The binder covered a largely hydrophobic helix on its target, together with the strands and loops on either side, where several acidic side chains lay. The target was a transposase IS110-like N-terminal domain-containing protein from Bacteroidota.

Target sequence: MRKIHTHAAGIDIGARKIFVGLEGKEVKSFETFTDDLELAADYLIQNNISTVAMEATGVYWIILYNILQERGIDVWLVDGRSTKQSREEKQM

Starting minibinder, 67 residues: MALKNKRKPIFNFSPKEMLIYSIKALPNLIKKGTASPAVMKKVIRLTKTIYRDYLKDLKSKGILKLQ

Predicted starting complex, target first:
């Protein structure tokens, strides 16, 4: 498979680390402190990344989303899909 | 040492801060169409949870909940 966008990155977000994947580069991790998220944004900009895909798992993506948006990076929220409705926290 | 943005992990943001950031994200997601309807439902549900946490925080501080 060939990437058609050399300006795109994927980010996996955890509570304590995020993992940033660029085409043709090893995955790079960053801690989730605000300063470290700003470093991740710097890393993306330094590599001419204009588009990011990240999962909307939990609340942890929210801060990074706003940081990237303020930097002018286009962010696509993707869902790993709820694996089953039985896990879905639903209050109706 | 001066902390410009208050060096803290994402899980230590206050309920108020989380609410503000979640509300900032919504219009942009809608305008750009960069999240599916299913993802948007999840984001909205998450924002409601964050709002409840904010209300609990206000109650715990004895601040005006009847604003």
């Amino acid at each position: 498979m060939r990437k058609i966008h050399t300006h795109a990155a994927g980010i996996d977000i955890g509570a304590r680390k995020i993992f940033v994947g660029l085409e043709g580069k090893e995955v790079k991790s960053f801690e989730t402190f605000t300063d470290d998220l700003e470093l991740a944004a710097d890393y993306l900009i330094q590599n001419n990344i204009s588009t990011v895909a990240m999962e909307a798992t939990g609340v942890y993506w929210i801060i990074l989303y706003n940081i990237l948006q303020e930097r002018g990076i286009d962010v696509w929220l993707v869902d790993g899909r709820s694996t089953k409705q039985s896990r879905e926290e639903k209050q109706m | 040492m001066a902390l410009k943005n208050k060096r803290k992990p994402i899980f230590n943001f206050s309920p108020k801060e989380m609410l503000i950031y979640s509300i900032k994200a919504l219009p942009n997601l809608i305008k750009k169409g960069t999240a599916s309807p299913a993802v948007m439902k999840k984001v909205i549900r998450l924002t409601k949870t964050i709002y409840r946490d904010y209300l609990k925080d206000l109650k715990s501080k004895g601040i005006l909940k009847l604003q």

All structures and outcomes here were computed predictions, and none was measured at the bench.

At the start, the binder's N-terminal loop ran along target Thr32 to Asp35. Its first helix lay against the target helix bearing Ile62, Ile63 and Tyr65, a connecting loop met the target strand at Val75 to Leu77, and its second helix reached target Trp61 and Asp79. Each round altered the best design so far, called the incumbent.

## Round 1

L29F+R45E made predicted binding much weaker and was dropped. Binder Leu29 had rested against target Tyr65 and Leu77, while binder Arg45 had no consistent partner. The variant could not be placed reliably on the target, so crowding by the phenyl ring and the effect of the charge reversal could not be separated.

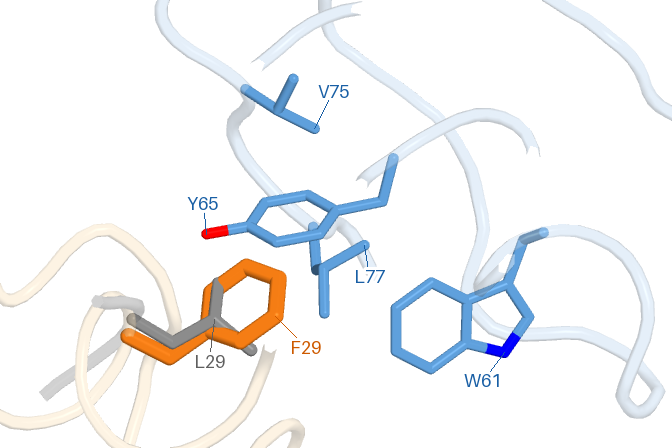
L29F beside target Trp61, Tyr65 and Leu77, with the old side chain gray, the new one orange and target residues blue. Throughout, dashed lines are the polar contacts of just the one model drawn; some don't hold up in repeat predictions, and the text doesn't count them.

## Round 2

Y21F+L46Y left predicted binding about the same, and the incumbent stayed. Without the hydroxyl, binder Phe21 still met target Ile63 and Asn66, and it added Ile62. In the second helix, binder Tyr46 gave up target Ile62 but hydrogen-bonded to the backbone of Ala56 and Gly58. The new bonds brought the pair no net gain.

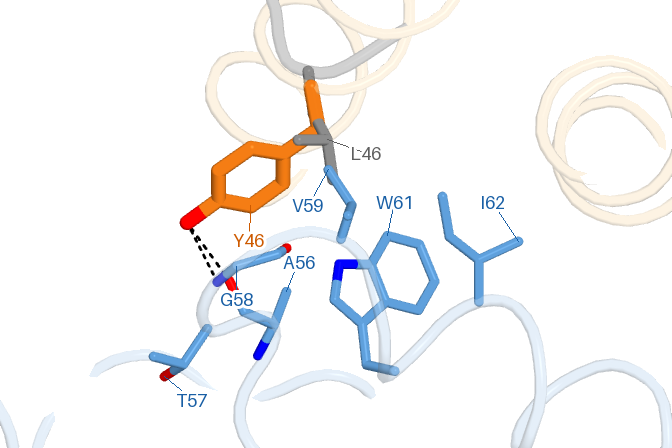
L46Y among target Ala56, Gly58, Val59, Trp61 and Ile62.

## Round 3

With G33M+T34I, predicted binding was much weaker, and neither change was kept. Binder Thr34 had touched target Trp76 and hydrogen-bonded to the backbone of Val75 and Leu77, whereas binder Gly33 only grazed Trp76. Neither replacement held a steady contact. Losing the hydroxyl, glycine's flexibility or both may have dislodged the connecting loop.

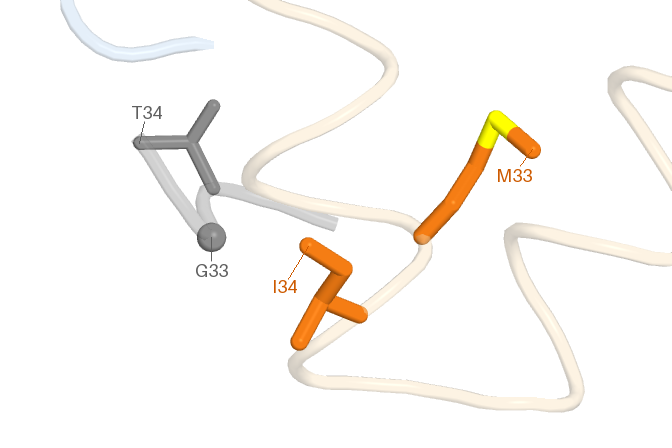
G33M+T34I, with the old binder overlaid on the new pose.

## Round 4

N28Y+K42Y made little difference to predicted binding and was set aside. Binder position 28 exchanged a hydrogen bond to target Gln69 for added packing on Tyr65. Binder position 42 exchanged a salt bridge with target Asp79 for hydrogen bonds to the backbone of Ala56 and Gly58. The gains and losses may have cancelled.

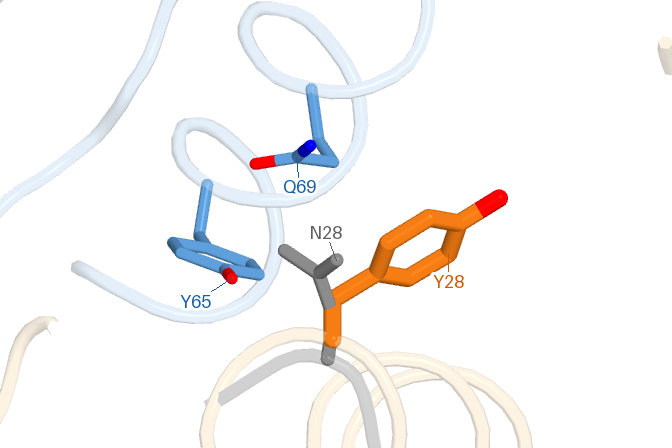
N28Y next to target Tyr65 and Gln69.

## Round 5

Predicted binding weakened with F11A+S22W, so the incumbent stood. Binder Phe11 had lain against target Ala15, Arg16 and Tyr60, but alanine scarcely reached Tyr60. Binder Trp22 added target Trp61, while binder Val43 lost that partner and binder Thr34 lost its strand hydrogen bonds. Either the missing ring or the new bulk could have been responsible.

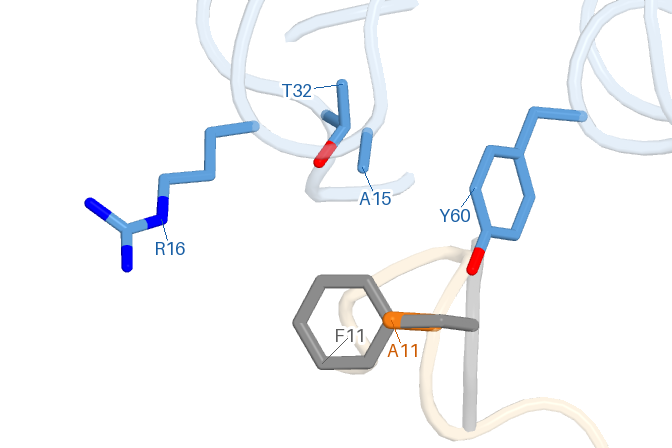
F11A with target Ala15, Arg16, Thr32 and Tyr60.

## Round 6

R7S+P9V gave much weaker predicted binding and was discarded. Binder Arg7 had packed against target Phe33 and formed a salt bridge with Asp35, and serine did neither. Binder Val9 only brushed target Phe33, where proline had sat firmly. The backbone bond from binder Lys8 to target Thr34 also went, suggesting that the loop had loosened.

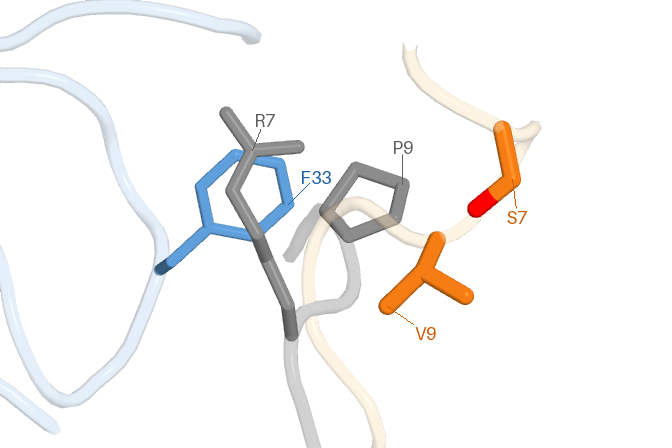
R7S+P9V near target Phe33, with the old binder overlaid on the new pose.

## Round 7

P9D+L29M weakened predicted binding and was not adopted. Both binder positions kept their partners, with Asp9 adding a hydrogen bond to target Thr32 and Met29 reaching target Trp61, although binder Tyr21 lost target Ile63. These contacts did not clearly explain the decline. A carboxylate near target Glu31 may have been unfavorable.

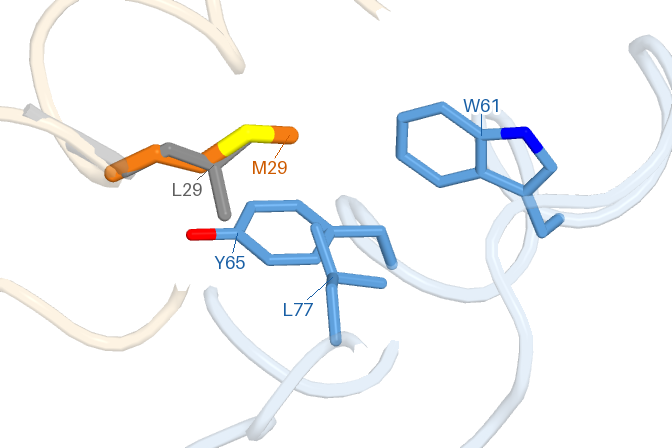
L29M against target Trp61, Tyr65 and Leu77.

## Round 8

P9R strengthened predicted binding and became part of the incumbent. Where proline had met only target Phe33, binder Arg9 also formed a salt bridge with target Glu31 and hydrogen bonds to Thr32 and the backbone of Arg16. The reach and polar tip of arginine apparently outweighed the cost of approaching the like charge on target Arg16.

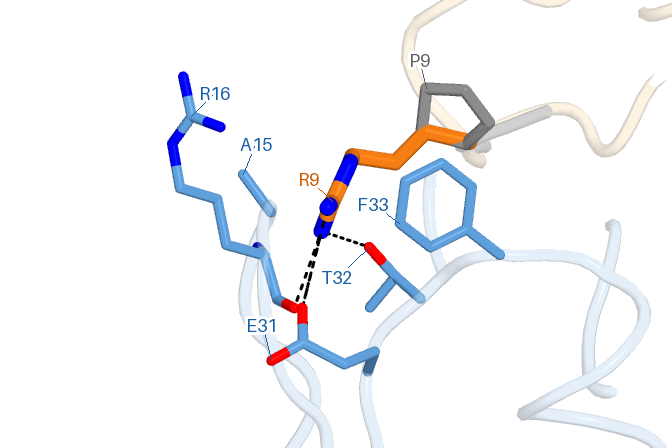
P9R among target Arg16, Glu31, Thr32 and Phe33.

## Round 9

I10V+L46W was predicted to bind more weakly and was dropped. The shorter binder Val10 kept its backbone bond to target Thr32 but no longer reached Ala15. Binder Trp46 retained the leucine's partners and added target Thr57. Looser packing at one site or excess bulk at the other could have accounted for the result.

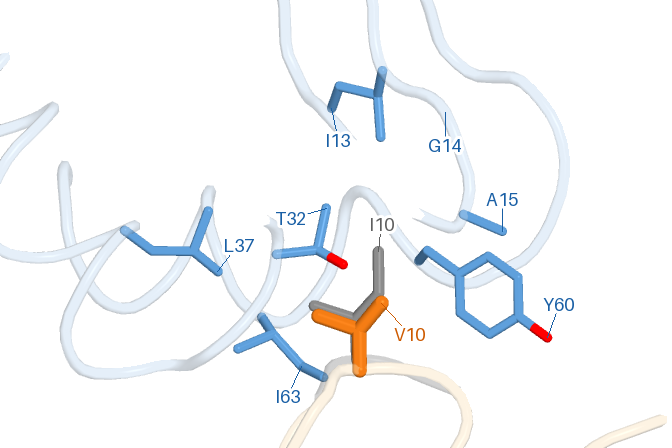
I10V with target Ala15, Thr32, Tyr60 and Ile63.

## Round 10

Under L29M+T34V, predicted binding was weaker, and the incumbent remained. Binder Met29 again reached target Trp61. Binder Val34, shaped like threonine but lacking its hydroxyl, lost target Trp76 and the hydrogen bonds to Val75 and Leu77. Binder Ala35 took over the backbone pairing with target Leu77, perhaps an imperfect substitute.

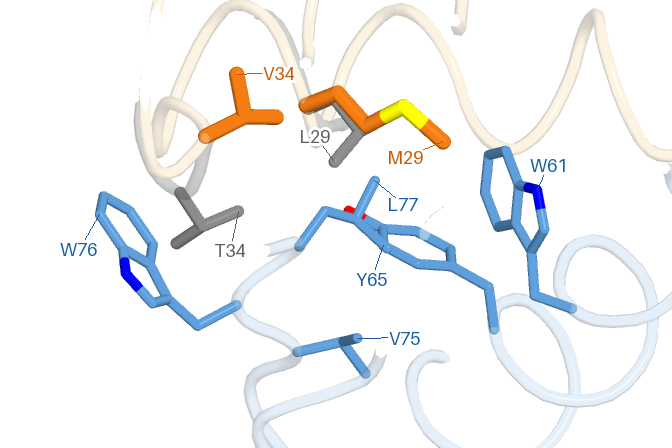
L29M+T34V beside target Trp61, Tyr65, Val75, Trp76 and Leu77.

## Round 11

K4L left predicted binding essentially unchanged and was not retained. Neither lysine nor leucine at this position near the binder's N-terminus found a lasting partner. A new hydrogen bond from the backbone of binder Lys6 to target Thr34 brought no evident benefit.

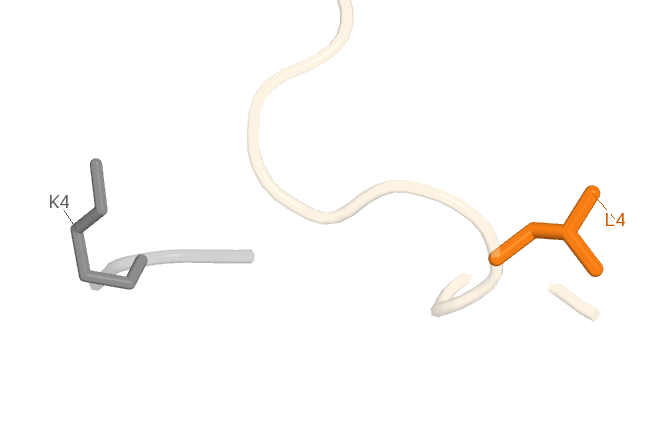
K4L, with the old binder superimposed on the new pose.

## Round 12

K8H produced weaker predicted binding, so the lysine stayed. Both residues paired with target Thr34 through the backbone. Elsewhere, binder Ile10 lost target Ala15 and binder Val39 regained target Asp79, small shifts that left the outcome largely unexplained.

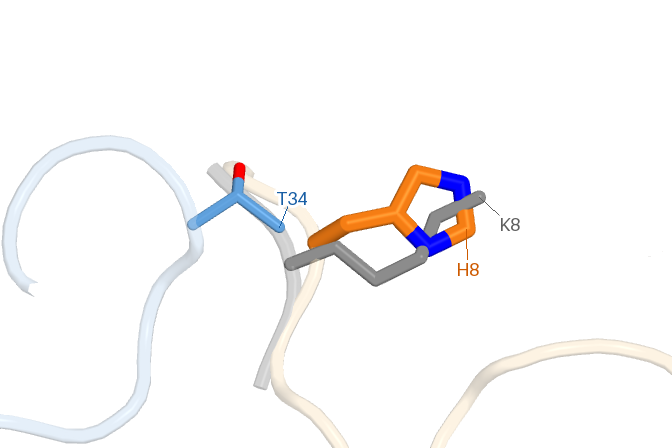
K8H alongside target Thr34.

## Round 13

Predicted binding held about level with F13L+Y21L, and the incumbent was unchanged. Both leucines still packed against target Ile63, and binder Leu21 preserved the contacts with target Asn66. Binder position 13 lost target Thr34, and binder Met18 lost target Ile63. Aromatic rings seemed dispensable at these two positions when leucine filled in.

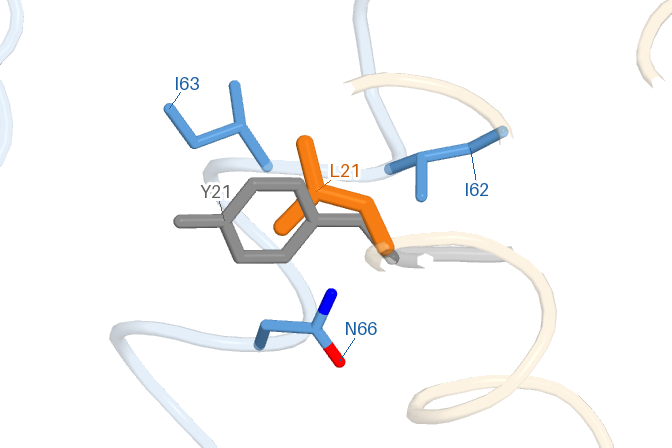
Y21L with target Ile62, Ile63 and Asn66.

## Round 14

K4L+K24R gave stronger predicted binding, and both changes were carried forward. Binder Leu4 now touched target Glu38, and binder Met1 met target Glu70. Binder Arg24 only skimmed target Asn66, Gln69 and Glu70, where lysine had skimmed Asn66. Since K4L alone had been neutral, K24R probably mattered, by itself or with Leu4, though its faint contacts did not show how.

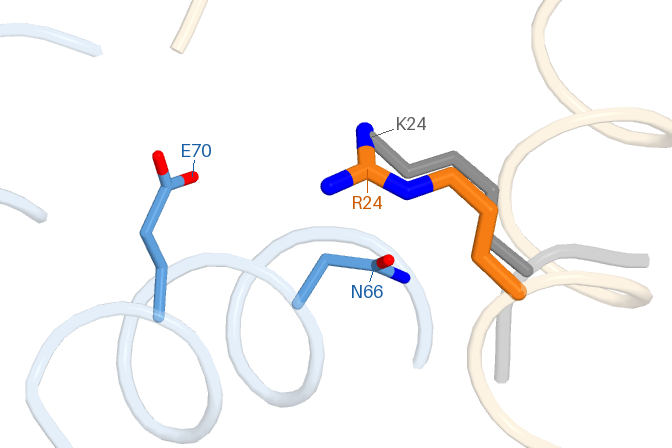
K24R near target Asn66 and Glu70.

## Round 15

R9A+F13A led to weaker predicted binding and was discarded. Binder Ala9 kept target Phe33 but lost the arginine's polar links to Arg16, Glu31 and Thr32. Binder Ala13 lost target Thr34 and hardly reached Ile63. New backbone bonds from binder Asn5 and Lys6 to target Thr34 and Asp35 may have cushioned these losses.

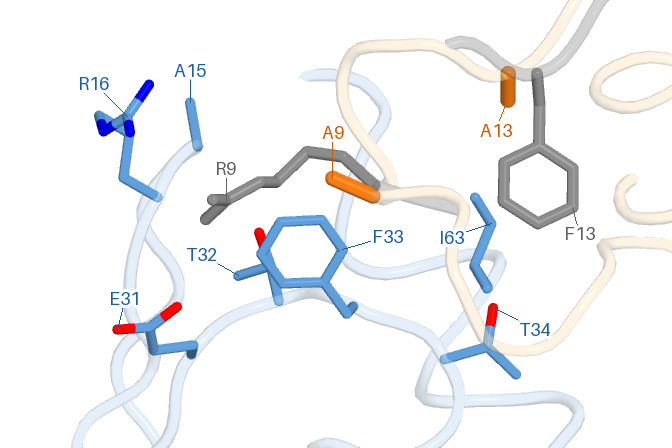
R9A+F13A with target Arg16, Glu31, Thr32, Phe33, Thr34 and Ile63.

## Round 16

With K6E+Y21L, predicted binding grew stronger, giving a new incumbent. Both binder positions kept their contacts, Glu6 with target Thr34 and Leu21 with target Ile63 and Asn66. The difference lay at the binder's N-terminus, where Leu4 settled on target Asn66 and Ile67, and Met1 traded packing for a backbone hydrogen bond to target Glu70. This rearrangement may explain the gain, but neither change could be credited alone.

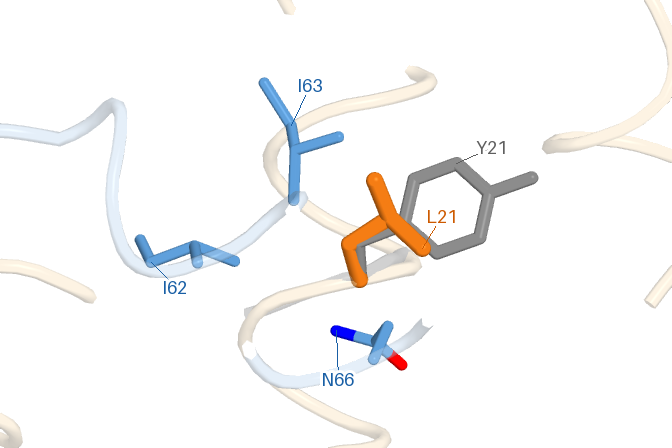
Y21L against target Ile62, Ile63 and Asn66.

## Round 17

R9S made predicted binding much weaker, and arginine was retained. Binder Ser9 still touched target Phe33 but lost the salt bridge with Glu31 and the hydrogen bonds to Arg16 and Thr32. Binder Ile10 also slipped off target Ala15. This single change supported the inference that arginine's polar network mattered, although the contacts did not settle why the alanine pair in round 15 had cost less.

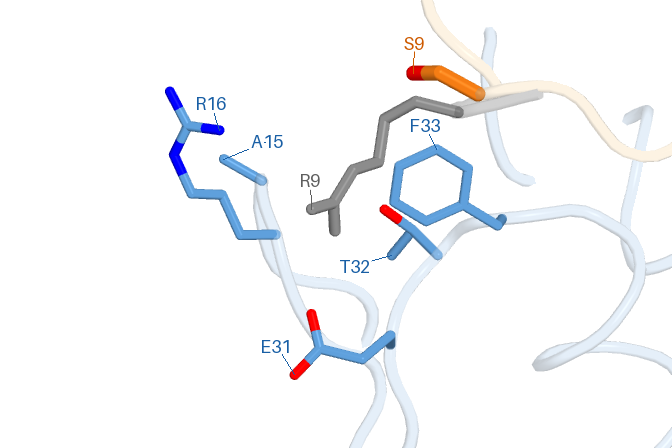
R9S among target Arg16, Glu31, Thr32 and Phe33.

## Round 18

Predicted binding was far weaker with R7W, which was dropped. Binder Arg7 had lain on target Phe33 and formed salt bridges with Asp35 and Asp36. Tryptophan, large but uncharged, found no stable contact, and binder Met1 and Leu4 lost their hold on the target helix. As with serine earlier, the missing positive charge was a likely cause.

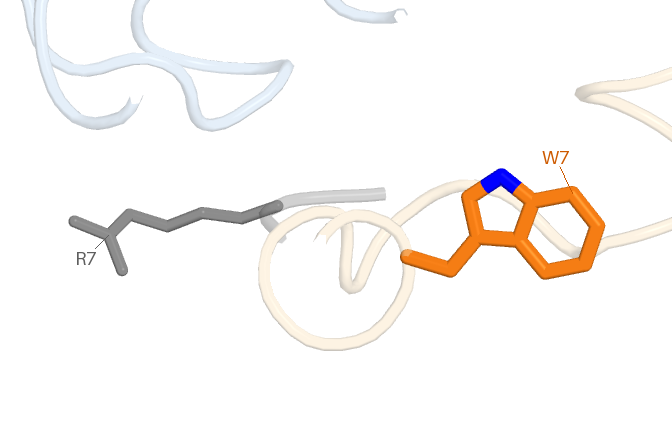
R7W, with the old binder overlaid on the new pose.

## Round 19

K8L+T34W weakened predicted binding greatly, leaving the incumbent in place. Binder Lys8 had bonded through its backbone to target Thr34, while the binder's own Thr34 had held target Val75 to Leu77. No dependable pose emerged for the variant. An indole may have fitted the connecting loop poorly, but the changes were not tested separately.

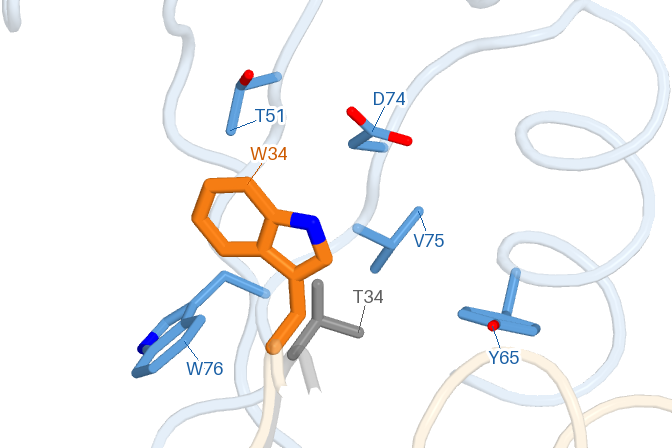
T34W near target Tyr65, Asp74, Val75 and Trp76.

## The resulting design

The best design was the incumbent from round 16, carrying K4L+K6E+P9R+Y21L+K24R. Its predicted binding was much stronger than that of the starting design, and its interface was modelled with confidence.

Final sequence: MALLNERKRIFNFSPKEMLILSIRALPNLIKKGTASPAVMKKVIRLTKTIYRDYLKDLKSKGILKLQ

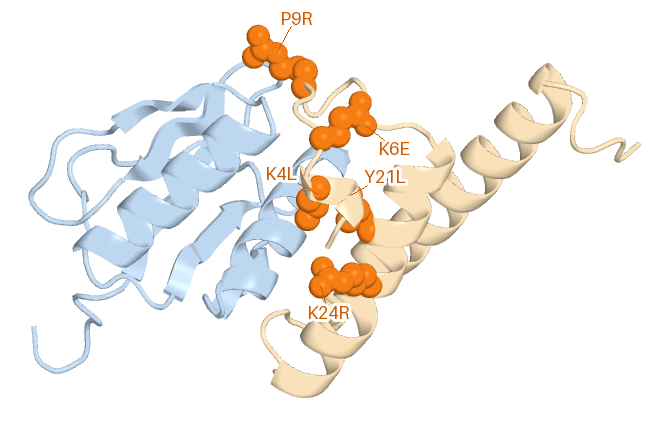
The whole final complex, with the target pale blue, the binder pale orange and side chains that differ from the start as orange spheres.

The predictions most clearly favored arginine at binder positions 7 and 9, the first facing target Asp35 and Asp36 and the second facing target Glu31, on a loop paired with the target's backbone. They also favored keeping binder Thr34, small and able to hydrogen-bond, against target Val75 to Leu77, though it was only ever replaced alongside another change.

Over the target helix, the favored designs kept hydrophobic side chains at binder Ile10, Phe11, Phe13 and Leu29, again on evidence from paired changes. Leucine sufficed at binder positions 13 and 21, and tyrosine was tolerated at 28, 42 and 46. Binder Leu4, Glu6, Leu21 and Arg24 were favored in combination.

The predictions argued against replacing either loop arginine, altering binder Lys8, trimming the loop phenylalanines to alanine, or putting a hydrophobic residue at binder position 34. Larger side chains often added contacts without strengthening predicted binding.